# A nanobody against an ABM domain protein

The target is an ABM domain-containing protein from Rhodobacterales: MTKPVTVAEIVTFRLADGADETAFISAAAAVEDKLQSSGQMLARTLSRTEDGLWTDHVIWRSQEAASAAAQEVMQSPVCAPFLALIDNDSVAMSHGAIARRMD

The starting nanobody is: QVQLAESGGGLVQPGGSLRLSCSASGGIFKIYEMGWYRQAPGKQRELVASIDIIDGSSTNYADSVKGRFTISRDNVEKRVYLEMNNLKPEDTAVYYCNAIRGLKLYWGQGTQVTVSS

Predicted structure:
Amino acid sequence: MTKPVTVAEIVTFRLADGADETAFISAAAAVEDKLQSSGQMLARTLSRTEDGLWTDHVIWRSQEAASAAAQEVMQSPVCAPFLALIDNDSVAMSHGAIARRMD
Amino acid sequence: QVQLAESGGGLVQPGGSLRLSCSASGGIFKIYEMGWYRQAPGKQRELVASIDIIDGSSTNYADSVKGRFTISRDNVEKRVYLEMNNLKPEDTAVYYCNAIRGLKLYWGQGTQVTVSS
């Protein structure tokens, strides 16, 4: 039995054509509220470059937690508005074991 | 649209083996993860095994199948396999292939695996 390793999930994307940024940020907050209650999400940073590339960087307690959260987000009606505002073809996602973190 | 097609299910005796295959078509670029879920009558669908398609060969298994089941991939043919060994009656279920592309889930129609003496 091995101790789970904390995982960084990094998702980059652009918003769908015509998406409202204020609505997107509100929808992102709703997803965060839903996921935070499990205690598995340790941190989340949502940022955007000047030219509109968004990064959603989440720290999960384990890879299992990240995978479970992804399934929940992609199937939950609460999270549908968030997903609908993202250009799915622009999405890039990765997971990495955290080697070092400073807050 | 990603389309998933499963094959390899069937009837097998306890202790036997089966190999499931799932192919992905119709927009396979940026599939990040593929895997297998199963659902027995009266139970919820549960993860069996998953494999990272792009960022390496990381795998995840349900505790109940560790050491008996192996997931593997063929990135050229865009397929994943589930080798199931030492099958038990408790493994009887419909097995579903799953894929994640972008932030969307895709499911196959399922293939029945029955383990019965």

The site spans target helices (Gln63 to Gln75, Leu83, Asn88, Asp89), strands (Glu9, Val11, Met93, His95) and loop residues (Ile86, Val91). Both chains are numbered sequentially, without an antibody numbering scheme. All structures and binding changes here are computational predictions, not observations.

Every replacement is in the nanobody. Each candidate is compared with its parent, the best design so far.

## 1. Leucine 103 to glutamine

Leu103, in CDR3, lies against the target's Met74, Leu83, Ile86 and Val91, and its backbone hydrogen-bonds to target Asn88. Glutamine is expected to reduce affinity sharply. No reliable binding geometry emerges, probably because a polar amide suits this hydrophobic pocket poorly.

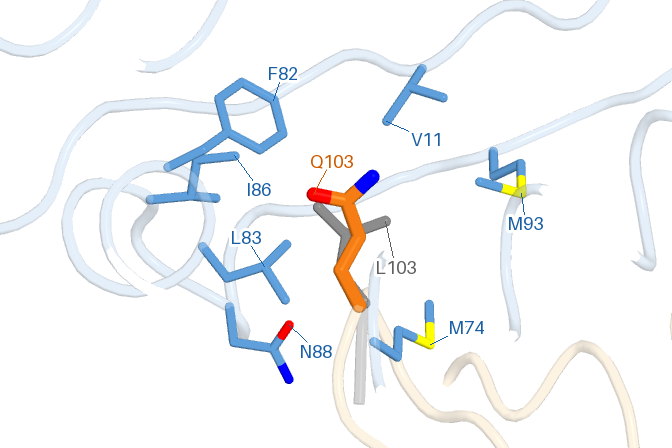
Leucine 103 (gray) to glutamine (orange), with target residues including Met74, Leu83 and Ile86 in blue. Only one of the repeated predictions is pictured each time, with dashes for its possible hydrogen bonds; a bond that most other predictions lack is treated as absent in the text.

## 2. Leucine 105 to proline

Leu105 rests on the target's Gln71, Met74 and Gln75. The candidate underperforms in silico, and its placement is uncertain. Proline may shorten the nonpolar reach and constrain CDR3.

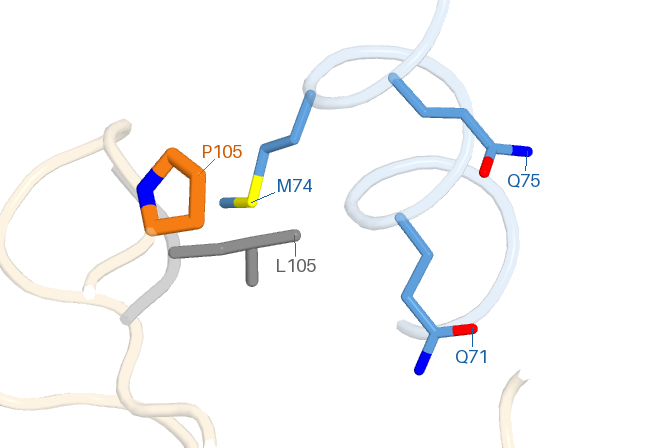
Leucine 105 to proline, beside target Gln71, Met74 and Gln75.

## 3. Aspartate 55 to phenylalanine

Asp55, in CDR2, touches target Ser94. With phenylalanine, the modelled interface deteriorates and is poorly defined. A large hydrophobic ring may be ill suited to this polar contact.

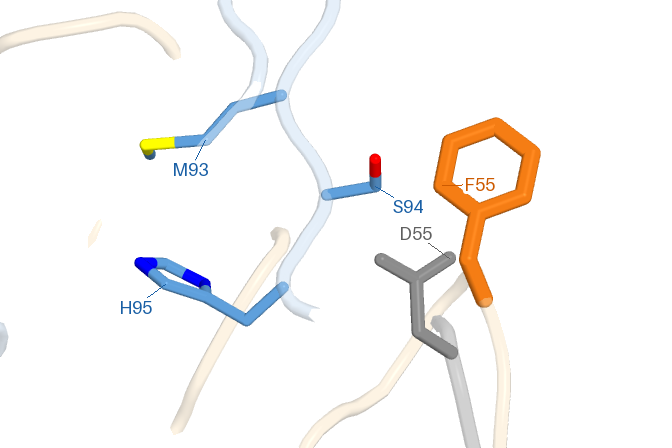
Aspartate 55 to phenylalanine, near target Met93, Ser94 and His95.

## 4. Glycine 102 to asparagine

Gly102 only grazes the target's Met74, Asn88, Val91 and Met93. Asparagine is predicted to diminish binding greatly, leaving no dependable arrangement. Its short amide may sit awkwardly here, though the contacts do not establish this.

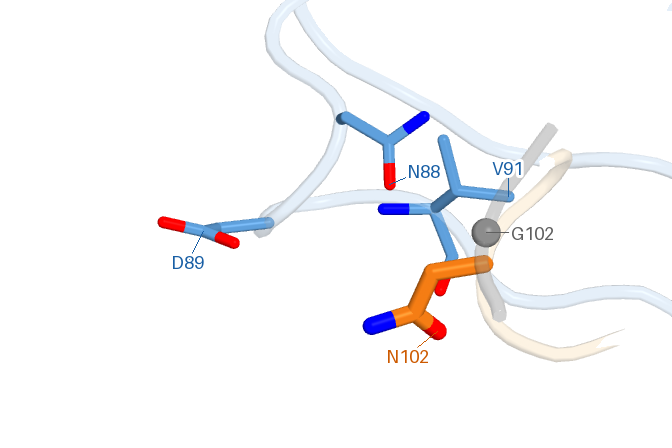
Glycine 102 to asparagine, with target Asn88, Asp89 and Val91.

## 5. Arginine 101 to phenylalanine

Arg101 forms a salt bridge with target Asp89 and bonds through its backbone to target Asn88. Phenylalanine is expected to reduce affinity. The complex is not clearly resolved, and the lost charge pairing is a plausible cause.

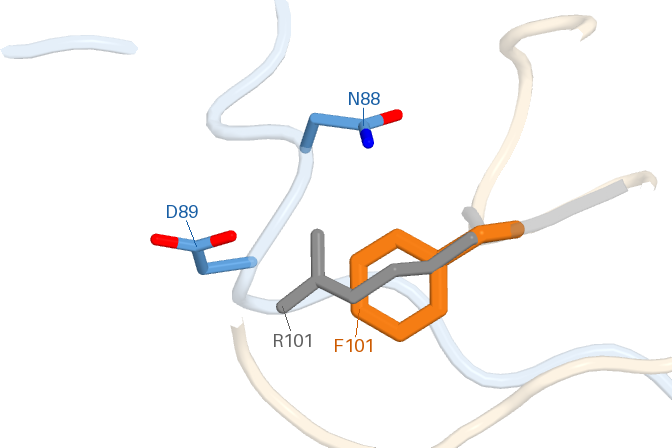
Arginine 101 to phenylalanine, facing target Asn88 and Asp89.

## 6. Lysine 104 to alanine

Lys104 leans on target Asn88. The alanine candidate underperforms in silico, without a trustworthy orientation. Length, positive charge or both may matter here.

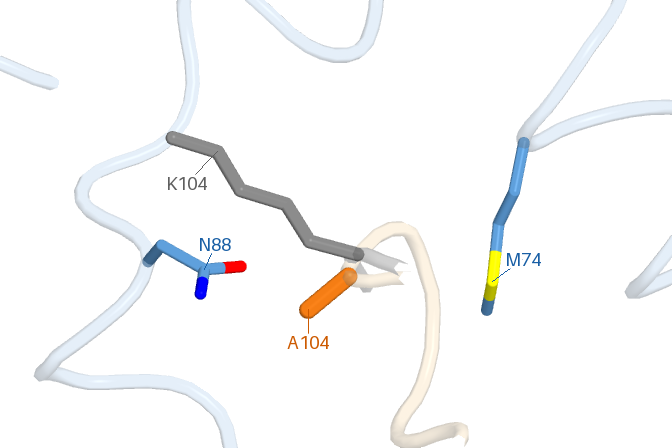
Lysine 104 to alanine, laid onto the parent's pose near target Met74 and Asn88.

## 7. Lysine 104 to glutamate

The same lysine, beside target Asn88, now has its charge reversed. The modelled interface deteriorates and cannot be placed with certainty. Glutamate retains much of the length, which suggests a role for charge, perhaps because target Asp89 is nearby.

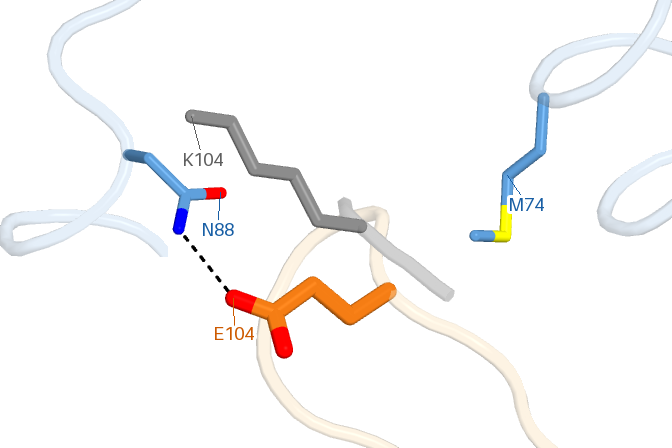
Lysine 104 to glutamate, with target Met74 and Asn88.

## 8. Glutamate 33 to leucine, glycine 102 to lysine, lysine 104 to arginine

Glu33, in CDR1, has no steady partner, Gly102 skims the target, and Lys104 touches target Asn88. Together, the replacements are predicted to boost binding greatly, and this candidate becomes the parent.

The nanobody shifts. Leu33 meets target Ser67, Arg104 stays against target Asn88, and Lys102 lies along target Asn88 and Val91 while hydrogen-bonding to the backbone of target Asp89. The nanobody's Tyr32 gains hydrogen bonds to the target's Gln63, Ser67 and His95. Its Lys30 and Tyr32 release the backbone of target Val91, and its Arg101 loses the bond to target Asn88. The new seating may explain the gain, but no single replacement can be credited.

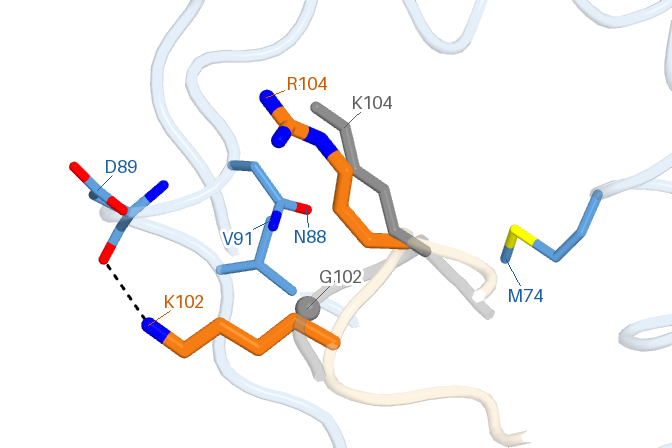
Glycine 102 to lysine and lysine 104 to arginine, with target Met74, Asn88, Asp89 and Val91.

## 9. Leucine 103 to glutamate

Leu103 now contacts the target's Met74, Ile86 and Val91, keeping its backbone bond to target Asn88. Glutamate underperforms severely in silico, and no convincing complex forms. Burying a charge among these nonpolar residues is probably costly.

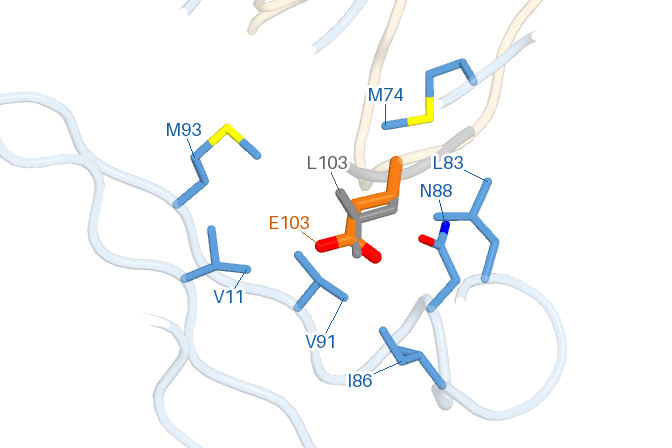
Leucine 103 to glutamate, laid onto the parent's pose among target Met74, Ile86 and Val91.

## 10. Leucine 103 to tyrosine

An aromatic ring replaces the leucine nestled among target Met74, Ile86 and Val91. Expected affinity falls steeply. Tyr103 keeps the original contacts and also reaches the target's Val11, Phe82, Leu83 and Met93. Elsewhere, nanobody Tyr32 gains target Ala70 and nanobody Trp107 leaves target Gln75. More contact need not mean better fit: the ring may crowd the pocket or bury its hydroxyl unpaired.

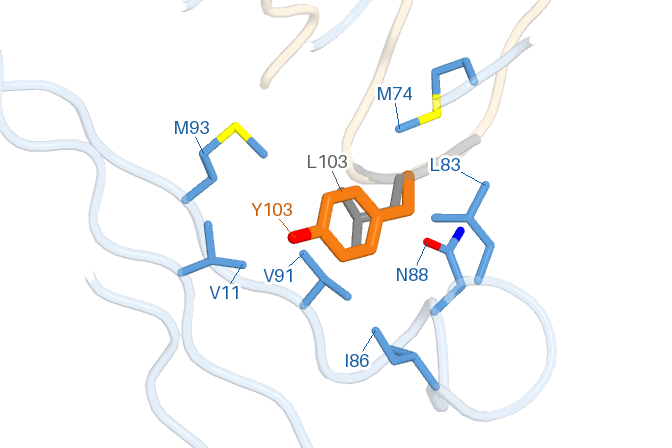
Leucine 103 to tyrosine, surrounded by target Val11, Met74, Leu83, Ile86, Val91 and Met93.

## 11. Isoleucine 54 to glutamine

Ile54, in CDR2, makes no lasting target contact. The glutamine candidate outperforms its parent in silico and is carried forward. Gln54 has no steady partner either, so any effect is presumably indirect. The nanobody's Tyr32 and Asp52 gain packing against target Ala70 and Gln63, respectively, while its Ser58 leaves target Glu64.

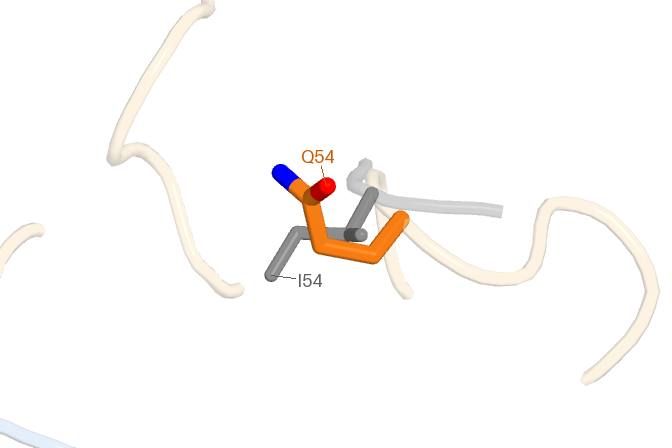
Isoleucine 54 to glutamine, with no target residue close enough to draw.

## 12. Arginine 104 to serine

In this parent, Arg104 merely brushes target Met74 and Asn88. Serine is predicted to diminish binding. Yet Ser104 hydrogen-bonds to target Asn88, and nanobody Lys102 gains a bond to the backbone of target Val91. As with alanine and glutamate, losing a long, positive side chain may be what counts.

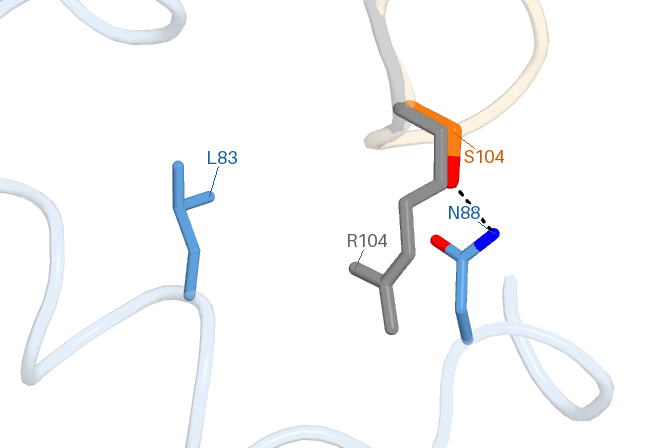
Arginine 104 to serine, near target Leu83 and Asn88.

## 13. Leucine 33 to isoleucine, aspartate 52 to tryptophan, asparagine 98 to proline

Leu33 touches target Ser67, while Asp52 and Asn98 hydrogen-bond to target Gln63 and Gln71, respectively. The modelled interface deteriorates badly, with no settled geometry. Tryptophan's bulk or proline's rigidity could be responsible, but the effects cannot be separated.

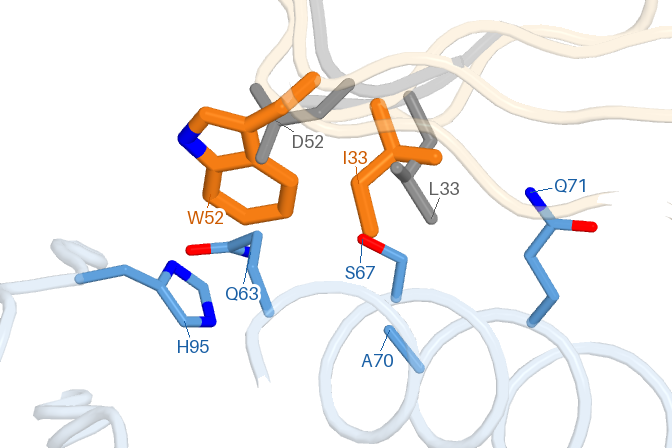
Aspartate 52 to tryptophan and leucine 33 to isoleucine, with target Gln63, Ser67 and Gln71.

## 14. Leucine 105 to arginine

Leu105 covers target Met74 and Gln75. Arginine is expected to reduce affinity substantially. It keeps both contacts and bonds to the backbone of target Met74. Despite other small additions, nanobody Tyr37 loses target Gln75, and nanobody Asn60 loses its bond to the backbone of target Glu64. The long, charged side chain may displace these framework contacts.

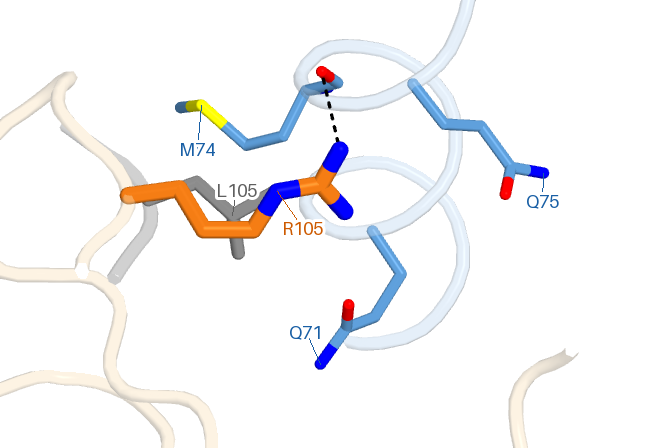
Leucine 105 to arginine, against target Gln71, Met74 and Gln75.

## 15. Tyrosine 32 to proline, asparagine 98 to glutamine, leucine 103 to glycine

Tyr32 hydrogen-bonds to the target's Gln63, Ser67 and His95 and lies against its Ala70, Met93 and His95. Asn98 bonds to target Gln71, and Leu103 fills the hydrophobic pocket. The candidate underperforms heavily in silico and has no credible placement. Removing both the ring and the pocket's occupant probably hurts, though their shares are unknown.

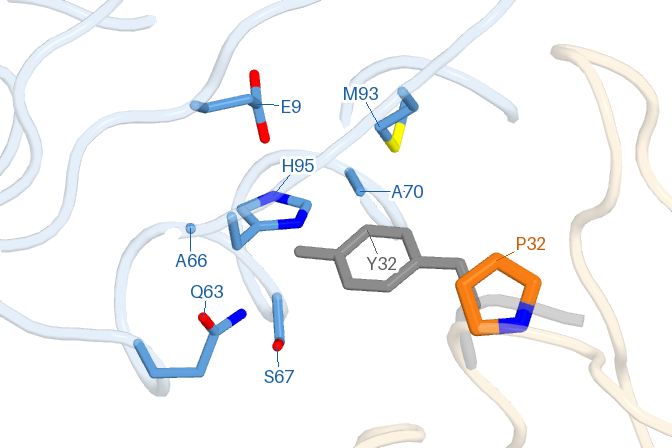
Tyrosine 32 to proline, laid onto the parent's pose near target Gln63, Ser67, Met93 and His95.

## 16. Leucine 33 to histidine

Leu33 sits against target Ser67. Histidine is predicted to diminish binding markedly. His33 hydrogen-bonds to target Ser67 and Gln71, but nanobody Tyr32 loses its bonds to target Gln63 and Ser67. The new ring appears to compete with its neighbor.

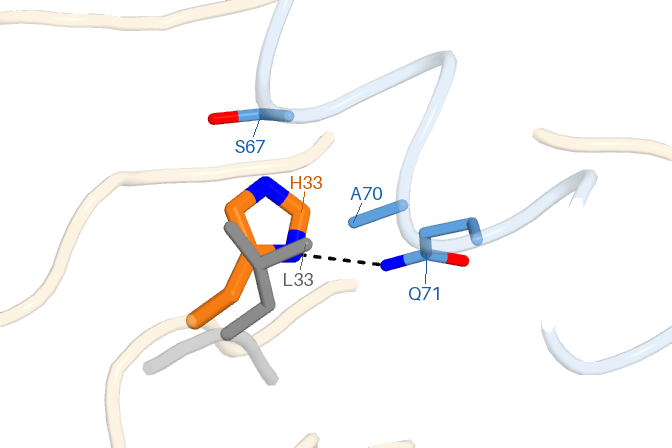
Leucine 33 to histidine, beside target Ser67, Ala70 and Gln71.

## 17. Glycine 35 to leucine, aspartate 52 to tyrosine, leucine 103 to glutamine

Gly35 has no regular partner, Asp52 bonds to target Gln63, and Leu103 occupies the pocket by target Met74. The modelled interface deteriorates greatly, and the orientation is left uncertain. Glutamine 103 was damaging alone in the starting design and may suffice here, although the added bulk could contribute.

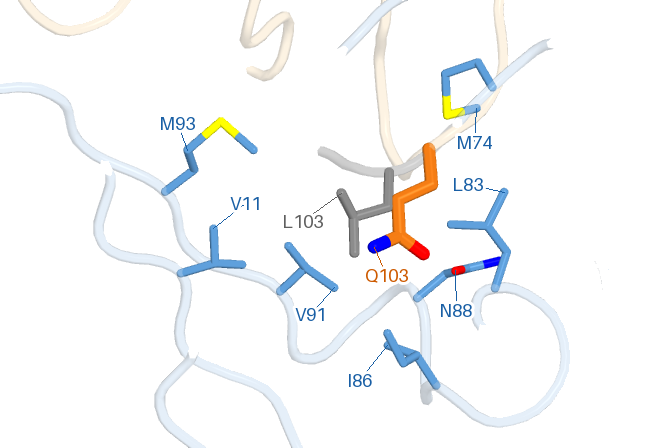
Leucine 103 to glutamine, among target Met74, Leu83, Ile86 and Val91.

## 18. Aspartate 52 to asparagine

Asp52 both touches and hydrogen-bonds to target Gln63. Asparagine is expected to enhance affinity, and the candidate becomes the parent. Asn52 keeps the packing without the hydrogen bond, while nanobody Tyr32 loses its bonds to target Ser67 and its contact with target Ala70. These losses do not explain the gain, but removing a negative charge near target Glu64 might.

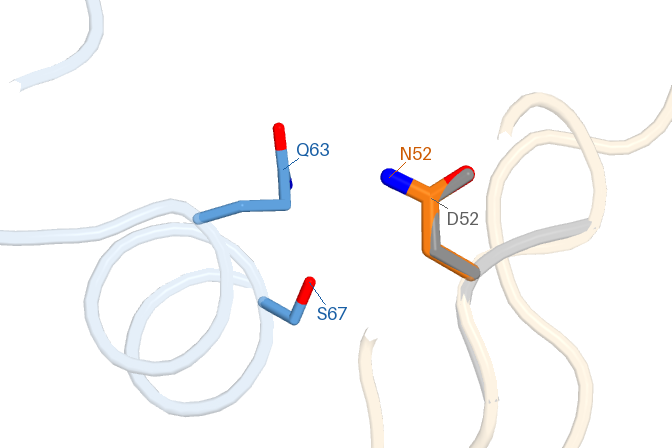
Aspartate 52 to asparagine, with target Gln63 and Ser67.

## 19. Leucine 33 to tyrosine

Leu33 still rests on target Ser67. With tyrosine, the candidate underperforms its parent by a wide margin in silico. Tyr33 hydrogen-bonds to target Glu9 and His95 and touches target Ser67, Ala70 and His95. Nanobody Tyr32 gives up target Gln63 and His95 and bonds to the backbone of target Met93. Despite further new contacts, the ring seems, like histidine, to dislodge Tyr32.

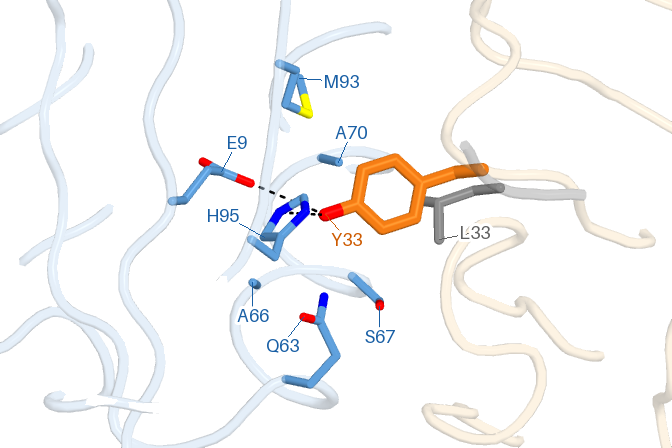
Leucine 33 to tyrosine, near target Glu9, Ser67, Ala70 and His95.

## The resulting design

The best design is candidate 18: QVQLAESGGGLVQPGGSLRLSCSASGGIFKIYLMGWYRQAPGKQRELVASINIQDGSSTNYADSVKGRFTISRDNVEKRVYLEMNNLKPEDTAVYYCNAIRKLRLYWGQGTQVTVSS

It carries Leu33, Asn52, Gln54, Lys102 and Arg104. Its interface is confidently modelled, and it is predicted to bind far better than the start.

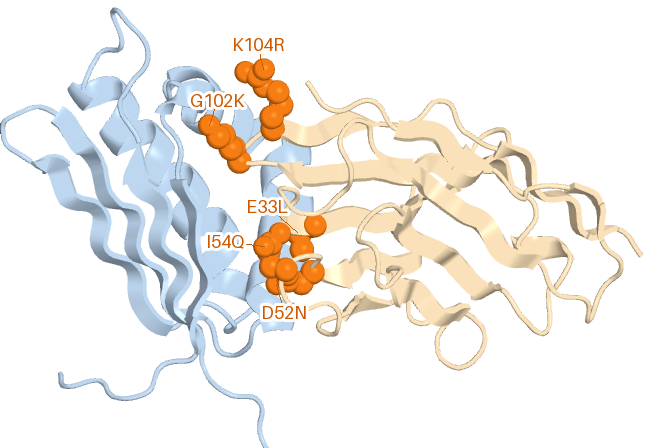
The final complex, with the target pale blue, the nanobody pale orange and the changed side chains as orange spheres.

## What this target wants

The predictions favor a hydrophobic CDR3 core: Leu103 in the pocket of target Met74, Ile86 and Val91, with Ile100 and Leu105 also covering target Met74. Long, positive side chains at nanobody positions 101, 102 and 104 appear to suit the region around target Asn88 and Asp89.

In CDR1, they favor Tyr32 reaching target Gln63 and His95, with a nonaromatic leucine at 33. In CDR2, neutral amides are preferred at 52 and 54. The nanobody's Tyr37, Ser58, Asn60, Asn98 and Trp107 complete the interface along the target's helical face.

The predictions argue against polar, charged or aromatic replacements at 103, proline or arginine at 105, rings at 33, asparagine at 102, phenylalanine at 55 and loss of positive charge at 101 or 104. A new hydrogen bond alone is a poor guide, especially when it displaces a neighbor's contacts.